The starting design was a nanobody raised in silico against the eukaryotic 30S ribosomal protein S16, and it lay across a stretch of helix, strand and loop toward the target's C-terminus. Its structures and binding outcomes, and those of every variant, came from prediction rather than experiment.

Target: MVVRLRLQRFGRKALPFYRIVAANARTPRDGKCLEYLGNYNPVPHKITGEKEVQLNADRIRYWLAVGAQPSDRVAWLLAKAGIMPSRPSMLKTRKPKKEAED

Starting nanobody: EVQLVESGGGLVQPGGSLRLSCAASGRISGINYMGWYRQAPGKGRELVAGILTWSDVTGYADSVKGRFTISRDNAKNTLYLQMNSLRPEDTAVYYCAFRDLRGLYSGGPAKEYWGQGTLVTVSS

The two are predicted to dock like this:
Amino acid sequence: MVVRLRLQRFGRKALPFYRIVAANARTPRDGKCLEYLGNYNPVPHKITGEKEVQLNADRIRYWLAVGAQPSDRVAWLLAKAGIMPSRPSMLKTRKPKKEAED
Amino acid sequence: EVQLVESGGGLVQPGGSLRLSCAASGRISGINYMGWYRQAPGKGRELVAGILTWSDVTGYADSVKGRFTISRDNAKNTLYLQMNSLRPEDTAVYYCAFRDLRGLYSGGPAKEYWGQGTLVTVSS
């Protein structure tokens, strides 16, 4: 049995949100899941500017440790949330000279 | 560029113990998951145990919980599997795997490395 960590879309067409779930790879995306792991609102909060993310880090790490395969979007989200490390070479600005002062 | 070599397999009686090693050569930067898998004759490859390298969180298949222990050394180039109370159903080829769980998001290269396997036979 191959387990994946993936997103399920919920909400209304104008106000979508996503749930992060552990699911059998053979199950349809919107089918039964093995465990609910959190939610993710891709629309930034108007006041804070931050996207709302609630994740069960302990359960996510458990599934990863037993070999679950996160989707690309979930892997990105987990790295951004600090649950798994960011890629060392992933530099958005790529300008260390600002830091060196250069 | 990472090469993985398993060792420590062999023939052992039921109830016995073995310790598997997986030595990694080359650069392992970007690897955040290390695991042991096994494949018995006529069956698919299954997870045995895994460890997350940034947190040292471990996970085990139900069939091996309490009998097997995954670990790695301080240099982080060698992965171990201590197998105790071995049973005939543990007979399989054991493989180690090193992976980057971040996958290919943003177009990065997939990094997944497997060893060639080491045979464990549990029989009287």
């Amino acid at each position: 049995m191959v387990v994946r960590l993936r997103l399920q879309r919920f909400g209304r067409k104008a106000l979508p949100f996503y749930r992060i779930v552990a699911a059998n790879a053979r199950t349809p995306r919107d089918g039964k899941c093995l465990e609910y792991l959190g939610n993710y609102n891709p629309v930034p909060h108007k006041i804070t500017g931050e996207k709302e993310v609630q994740l069960n880090a302990d359960r996510i790490r458990y599934w990863l440790a037993v070999g679950a395969q996160p989707s690309d979007r979930v892997a990105w989200l987990l790295a951004k949330a600090g649950i798994m490390p960011s890629r060392p070479s992933m530099l958005k600005t790529r300008k260390p000279k600002k830091e060196a002062e250069d | 560029e990472v090469q993985l070599v398993e060792s420590g397999g062999g023939l052992v009686q039921p109830g016995g113990s073995l310790r598997l090693s997986c030595a990694a050569s080359g650069r392992i930067s970007g690897i955040n998951y290390m695991g042991w898998y096994r494949q018995a004759p006529g069956k698919g490859r299954e997870l045995v145990a895994g460890i997350l390298t940034w947190s040292d969180v471990t996970g085990y298949a139900d069939s091996v919980k309490g009998r097997f222990t995954i670990s790695r050394d301080n240099a982080k180039n060698t992965l171990y599997l201590q197998m105790n109370s071995l049973r005939p159903e543990d007979t399989a080829v054991y493989y180690c795997a090193f992976r980057d769980l971040r996958g290919l998001y943003s177009g990065g290269p997939a990094k997944e490395y497997w060893g060639q396997g080491t045979l464990v036979t549990v029989s009287s």

Residues are numbered sequentially along each chain, not by an antibody scheme. The nanobody's Tyr33 (CDR1), Leu47 (framework), and Leu52 and Val57 (CDR2) covered parts of the target between Arg61 and Gly67. Its Trp54 rested on target Leu64, Met84 and Pro85, while CDR3 reached target Leu64, Asp72, Trp76, Met84 and Ser86. Each step changed the incumbent, the best design up to that point.

## Step 1: Positions 52, 57, 101 and 109

Tyrosine in place of Leu52, isoleucine in place of Val57, asparagine in place of Leu101 and aspartate in place of Pro109 scored far below the incumbent. No reliable pose emerged. The three original aliphatic residues had packed against the target helix bearing Arg61 and Leu64, so a close fit may have been disturbed.

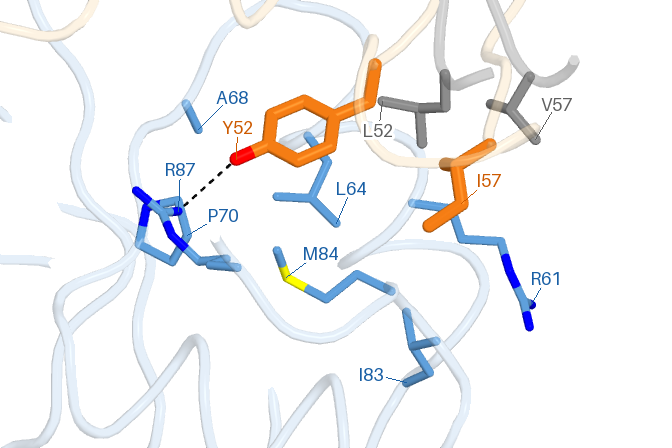
Tyrosine at 52 and isoleucine at 57 near target Arg61 and Leu64, with old side chains gray, new ones orange and target residues blue. Only one of the repeated predictions is pictured each time, with dashes for its possible hydrogen bonds; the text goes by what most predictions agree on, which may be fewer bonds.

## Step 2: Positions 54, 57 and 102

Leucine in place of Trp54, tryptophan in place of Val57 and phenylalanine in place of Arg102 brought a large predicted loss. The complex could not be modelled with confidence. Trp54 and Arg102 had both packed on target Met84 and hydrogen-bonded to nearby backbone, which neither replacement side chain could do.

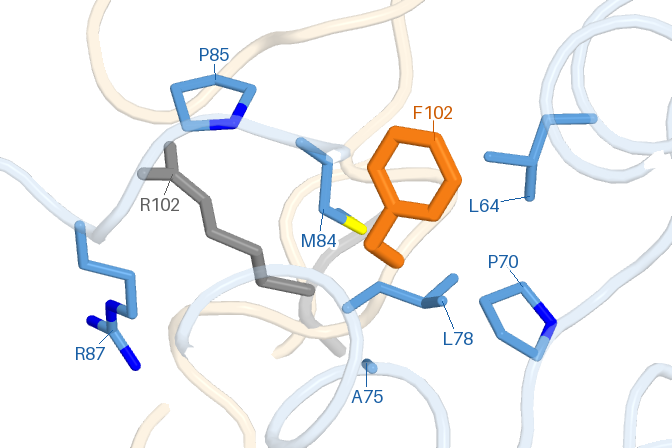
Phenylalanine at 102, laid onto the earlier pose, near target Met84, Pro85 and Arg87.

## Step 3: Positions 59, 99 and 102

With arginine in place of Gly59, serine in place of Arg99 and lysine in place of Arg102, the design was predicted to bind far worse. Its placement was uncertain. Gly59 had grazed target Ala65 and Val66, perhaps leaving little room for arginine, though either CDR3 change could also have been responsible.

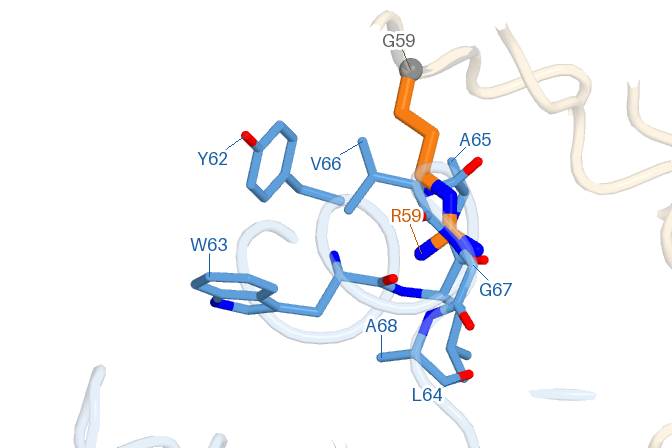
Arginine at 59, laid onto the earlier pose, near target Ala65 and Val66.

## Step 4: Position 108

Phenylalanine in place of Gly108 was predicted to be neutral. Neither residue made lasting contact with the target from this CDR3 position, and the glycine was kept.

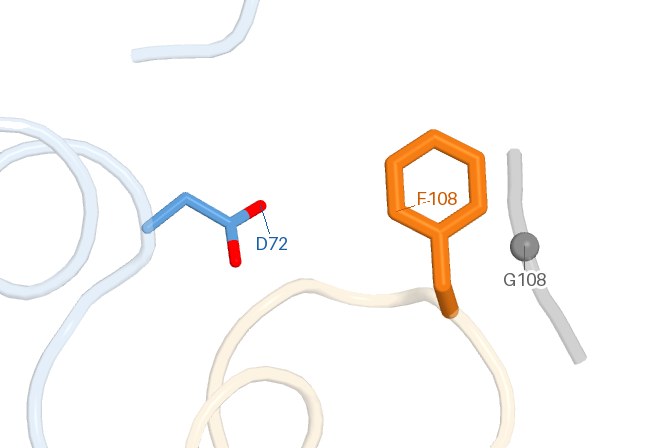
Phenylalanine at 108 and target Asp72, with the old binder laid onto the new pose.

## Step 5: Position 28

Tyrosine in place of Ile28 gave a predicted gain and became the incumbent. The isoleucine had lacked a stable partner, whereas the tyrosine packed on target Leu91 and shared a backbone hydrogen bond with it. The pose shifted, bringing binder Ile31 onto target Pro85 and Pro88 and binder Arg99 onto target Gln69. Securing this target loop apparently outweighed some lost helix contacts, including binder Tyr33's hydrogen bond to target Ala65.

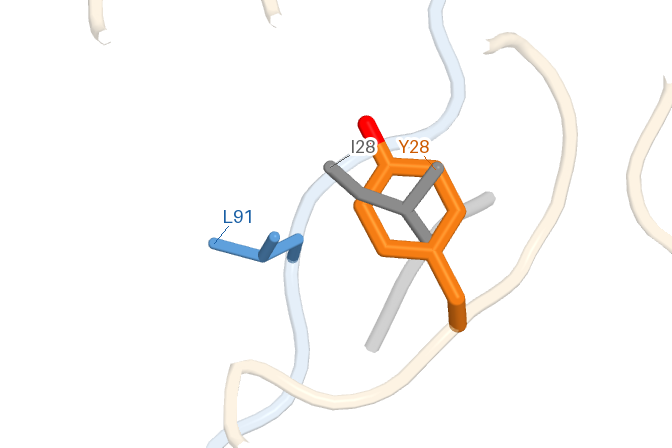
Tyrosine at 28 and target Leu91, with the old binder laid onto the new pose.

## Step 6: Position 30

Serine in place of Gly30 scored below the incumbent. The glycine's backbone hydrogen bond to target Ser89 disappeared, and binder Ile31 left both target prolines as the pose moved. Glycine may have allowed a backbone shape that serine found costly.

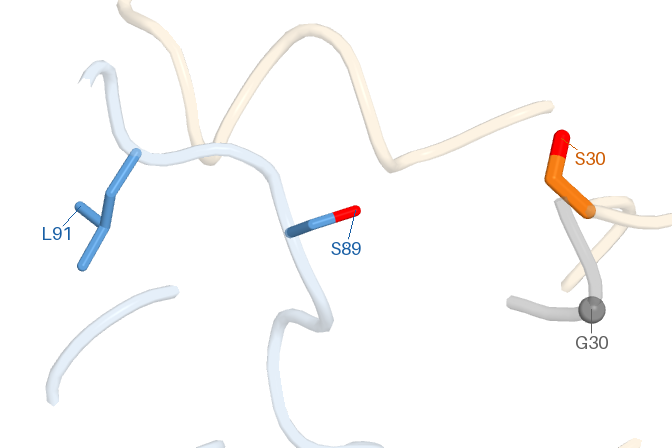
Serine at 30 with target Ser89 and Leu91.

## Step 7: Positions 28, 30, 33 and 57

Threonine in place of Tyr28, serine in place of Gly30, glutamine in place of Tyr33 and glycine in place of Val57 were together predicted to be strongly deleterious. CDR1 lost its bonds to target Ser89 and Leu91, and position 57 no longer packed on target Arg61. The glutamine's hydrogen bond to the backbone of target Ala65 evidently did not compensate.

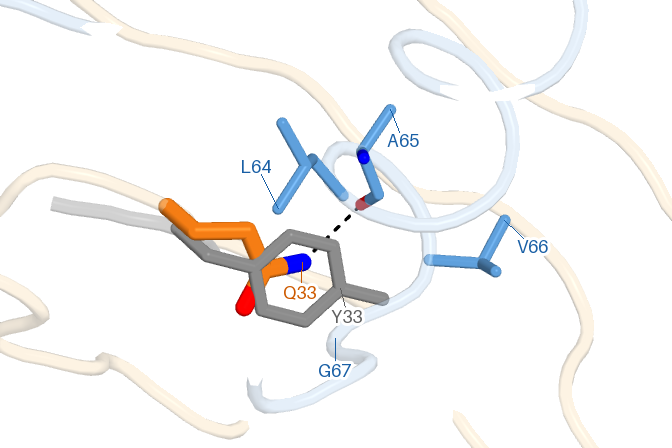
Glutamine at 33 near target Ala65, with the old binder laid onto the new pose.

## Step 8: Position 33

A large predicted loss followed from lysine in place of Tyr33, which left no dependable pose. The ring had lain on target Gly67, where the lack of a side chain exposes flat backbone. A flexible, charged chain was probably a poor cover for that surface.

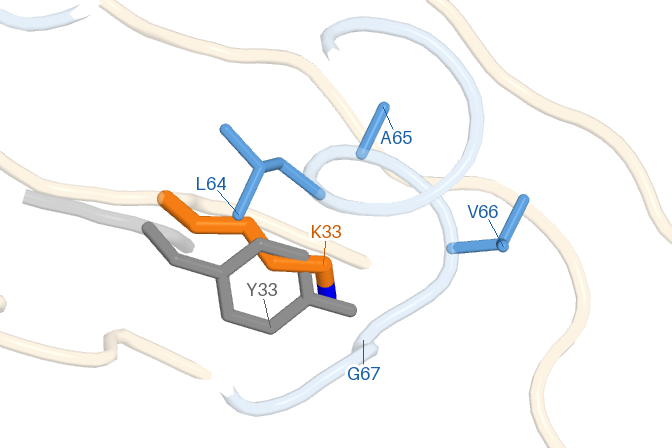
Lysine at 33 near target Ala65, Val66 and Gly67.

## Step 9: Position 105

Glutamate in place of Tyr105 was predicted to bind worse. The tyrosine had packed on target Ala79, Met84, Pro85 and Pro88 and hydrogen-bonded to the Pro85 backbone. Glutamate merely brushed target Leu91, and binder Leu104 lost contacts too. This largely nonpolar patch seemed to suit a ring that could also donate a hydrogen bond.

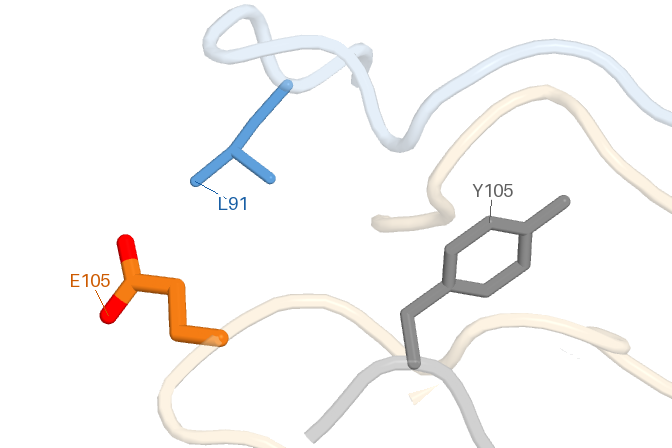
Glutamate at 105 and target Leu91, with the old binder laid onto the new pose.

## Step 10: Position 52

Methionine in place of Leu52 scored far below the incumbent. No trustworthy pose remained. Both side chains are hydrophobic, so leucine's compact, branched shape was probably what suited target Leu64 and Ala65.

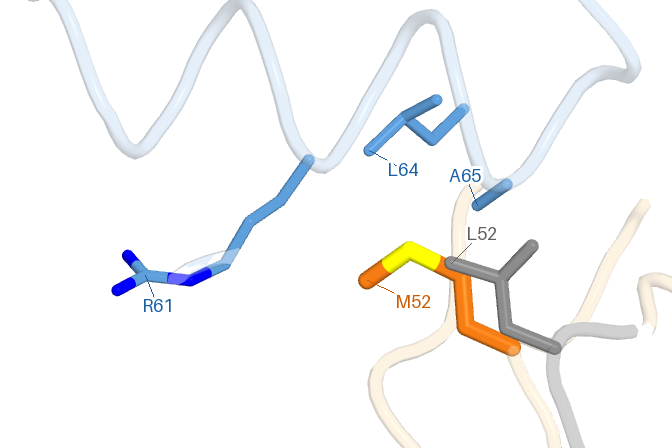
Methionine at 52 near target Arg61, Leu64 and Ala65.

## Step 11: Positions 27, 33, 57 and 99

Asparagine in place of Arg27, aspartate in place of Tyr33, leucine in place of Val57 and asparagine in place of Arg99 produced a large predicted loss. The binder found no convincing position. The set removed the ring over target Gly67 and the arginine that had bonded to that residue's backbone and packed on target Gln69.

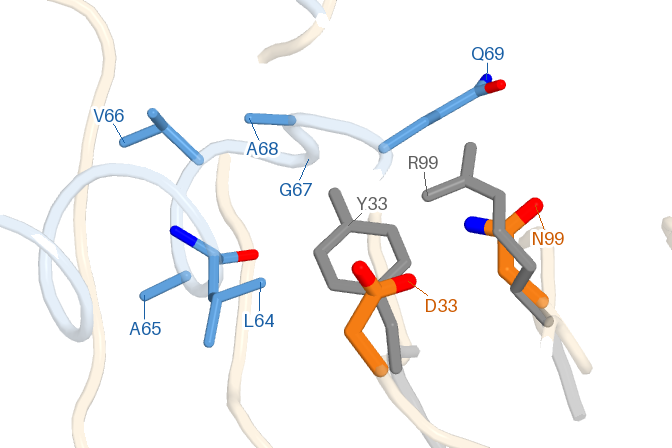
Aspartate at 33 and asparagine at 99, laid onto the earlier pose, near target Gly67 and Gln69.

## Step 12: Positions 33, 52, 102 and 107

Glutamate in place of Tyr33, tryptophan in place of Leu52, leucine in place of Arg102 and histidine in place of Gly107 were predicted to be highly deleterious. The pose was unresolved. The set altered two positions already sensitive to single changes, as well as the arginine resting on target Pro88.

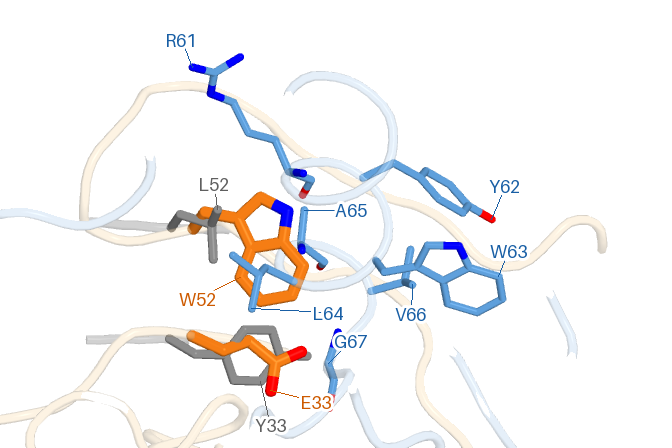
Tryptophan at 52 and glutamate at 33, laid onto the earlier pose, near target Leu64, Ala65 and Gly67.

## Step 13: Position 107

With aspartate in place of Gly107, the design was predicted to bind much worse. Only a glancing contact with target Asp72 was lost, too little to explain the result. The loop may have needed glycine's flexibility, and repulsion between the aspartates could have added to the cost.

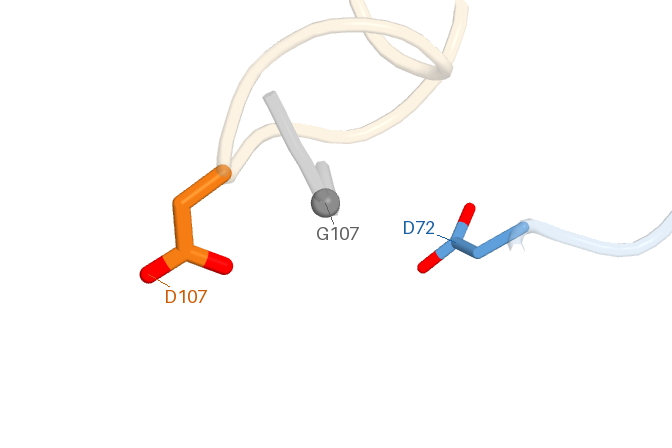
Aspartate at 107 and target Asp72.

## Step 14: Positions 31, 33, 50 and 104

Threonine in place of Ile31, arginine in place of Tyr33, isoleucine in place of Gly50 and isoleucine in place of Leu104 scored far below the incumbent. No credible pose formed. Position 33 again carried a charge, bulk was added beside target Ala65, and the side chain on target Pro70, Asp72 and Ala75 was reshaped. Their effects could not be separated.

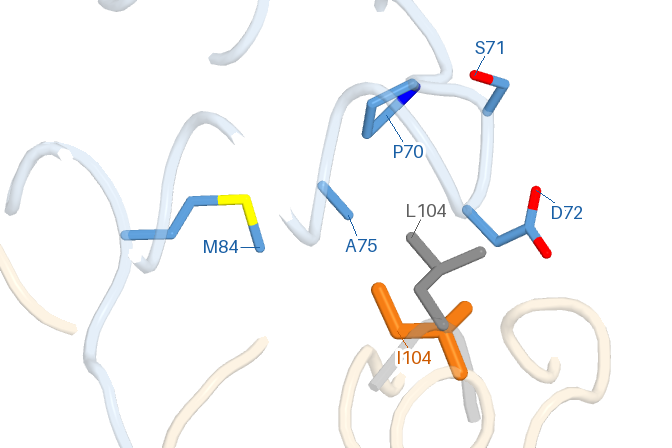
Isoleucine at 104, laid onto the earlier pose, near target Pro70, Asp72 and Ala75.

## Step 15: Positions 33, 101 and 109

Phenylalanine in place of Tyr33, tyrosine in place of Leu101 and aspartate in place of Pro109 scored above the incumbent and replaced it. In a shifted pose, the phenylalanine covered target Ala65 as well as Gly67, and the tyrosine spanned target Pro70 and Met84, where leucine had reached only Met84. The aspartate stayed clear of the target, and binder Ile31 slipped off target Pro85 and Pro88. Broader aromatic packing was a plausible cause, although no change was isolated.

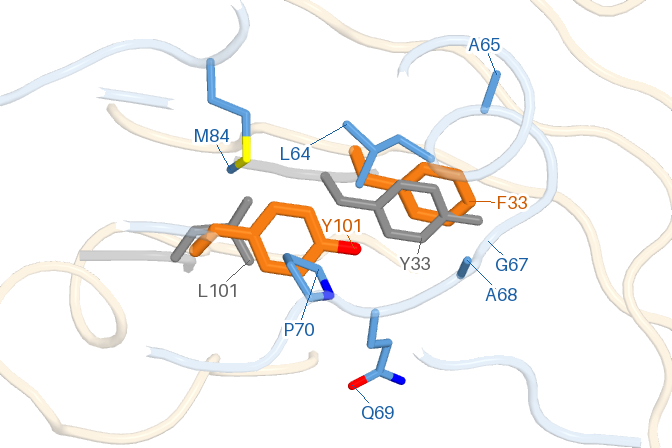
Phenylalanine at 33 and tyrosine at 101 with target Ala65, Gly67, Pro70 and Met84.

## Step 16: Positions 55, 57, 104 and 112

Aspartate in place of Ser55, alanine in place of Val57, tryptophan in place of Leu104 and glutamine in place of Glu112 gave a large predicted loss. The aspartate formed a salt bridge with target Arg61, and the tryptophan packed on target Leu64, Pro70 and Met84. However, binder Arg99 lost target Gly67 and Gln69, binder Tyr101 left target Pro70, and position 112 gave up its hydrogen bond to target Gln69. The new contacts seemed to displace a better arrangement.

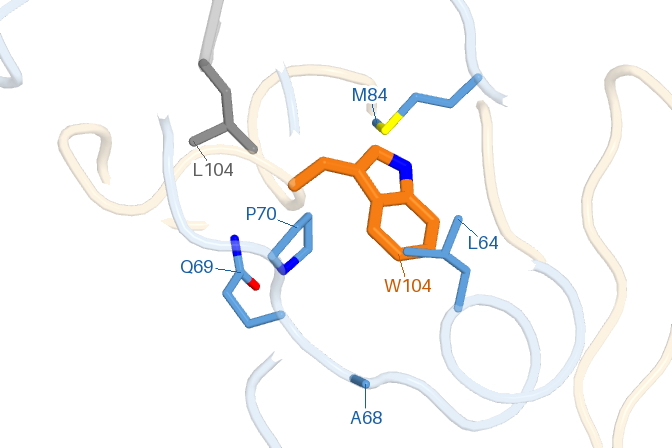
Tryptophan at 104 near target Leu64, Pro70 and Met84, with the old binder laid onto the new pose.

## Step 17: Positions 105, 106 and 107

Phenylalanine in place of Tyr105, glycine in place of Ser106 and alanine in place of Gly107 were predicted to be deleterious. None of the three held a contact, and binder Leu104 left target Pro70 and Asp72. The tyrosine's hydroxyl may have anchored the loop to target Pro85, or the neighboring changes may have reshaped it.

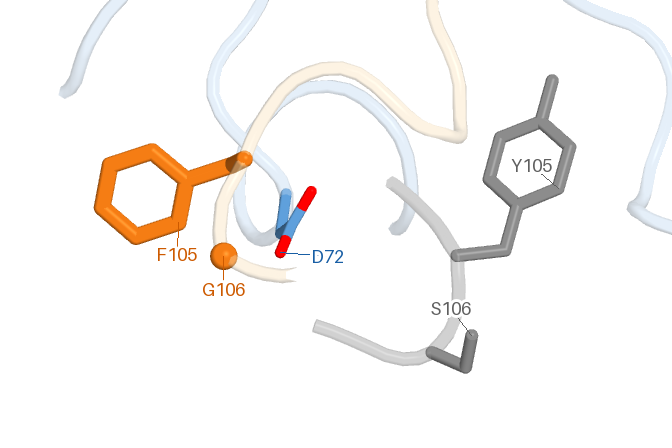
Phenylalanine at 105 and glycine at 106 with target Asp72, the old binder laid onto the new pose.

## Step 18: Positions 31, 55, 56 and 106

Threonine in place of Ile31, asparagine in place of Ser55, glycine in place of Asp56 and valine in place of Ser106 were predicted to bind better, and all four were carried forward. The threonine packed on target Pro85, which isoleucine had no longer reached, while the others made little or no contact. As the pose shifted, binder Phe33 gained target Val66, and binder Arg102 and Tyr105 gained target Pro88, though Tyr105 left target Ala75 and Ala79. The benefit may have come largely from this reseating.

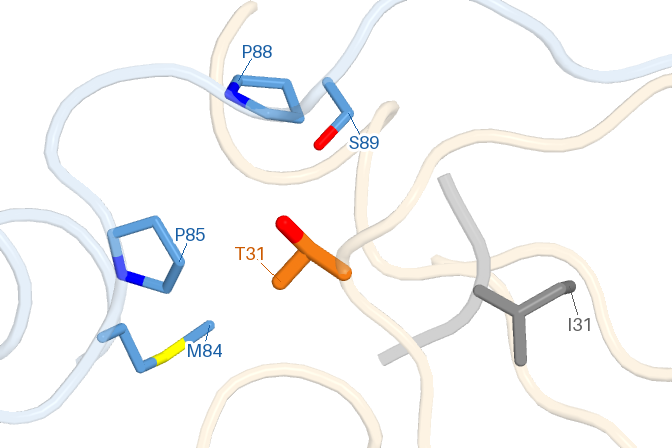
Threonine at 31 near target Pro85 and Pro88, with the old binder laid onto the new pose.

## Step 19: Positions 27, 29 and 57

Serine in place of Arg27, glutamate in place of Ser29 and tyrosine in place of Val57 scored far below the incumbent. No pose was well supported. The original CDR1 residues had only skimmed the target between Pro88 and Thr93, while the valine had packed on target Arg61, where a ring may have been too bulky.

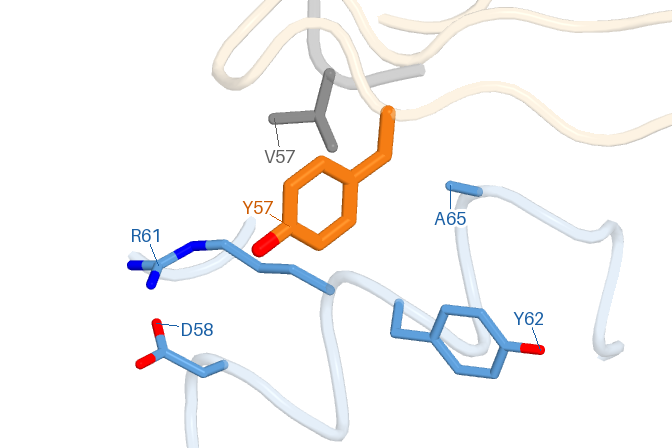
Tyrosine at 57 near target Asp58, Arg61, Tyr62 and Ala65.

## The resulting design

The best design overall combined the changes of steps 5, 15 and 18. It scored far above the start, with a confidently predicted interface.

Final nanobody: EVQLVESGGGLVQPGGSLRLSCAASGRYSGTNFMGWYRQAPGKGRELVAGILTWNGVTGYADSVKGRFTISRDNAKNTLYLQMNSLRPEDTAVYYCAFRDYRGLYVGGDAKEYWGQGTLVTVSS

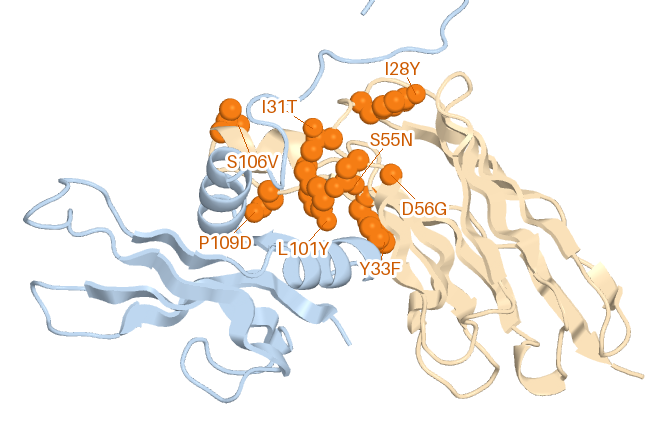
The final complex, with the target pale blue, the binder pale orange and side chains that differ from the start as orange spheres.

The predictions favored mainly nonpolar packing, secured by hydrogen bonds to the target's backbone. Around the target's Arg61 to Gly67, they favored an aromatic ring at binder position 33 and leucine at 52, supported by Leu47 and Val57, though the valine was never changed alone. The binder's Trp54, Tyr101 and Leu104 covered the surface around target Leu64, Pro70 and Met84, with its Arg99 holding target Gly67 and Gln69. Along the target loop from Pro85 onward, the favored binder residues were Tyr105, Thr31, Arg102 and Tyr28, the last finishing against target Lys92.

The predictions disfavored charge at binder positions 33 and 105, even a conservative replacement of Leu52, and side chains at Gly30 and Gly107. A new salt bridge and added bulk did not rescue a design that lost its existing hold on the target.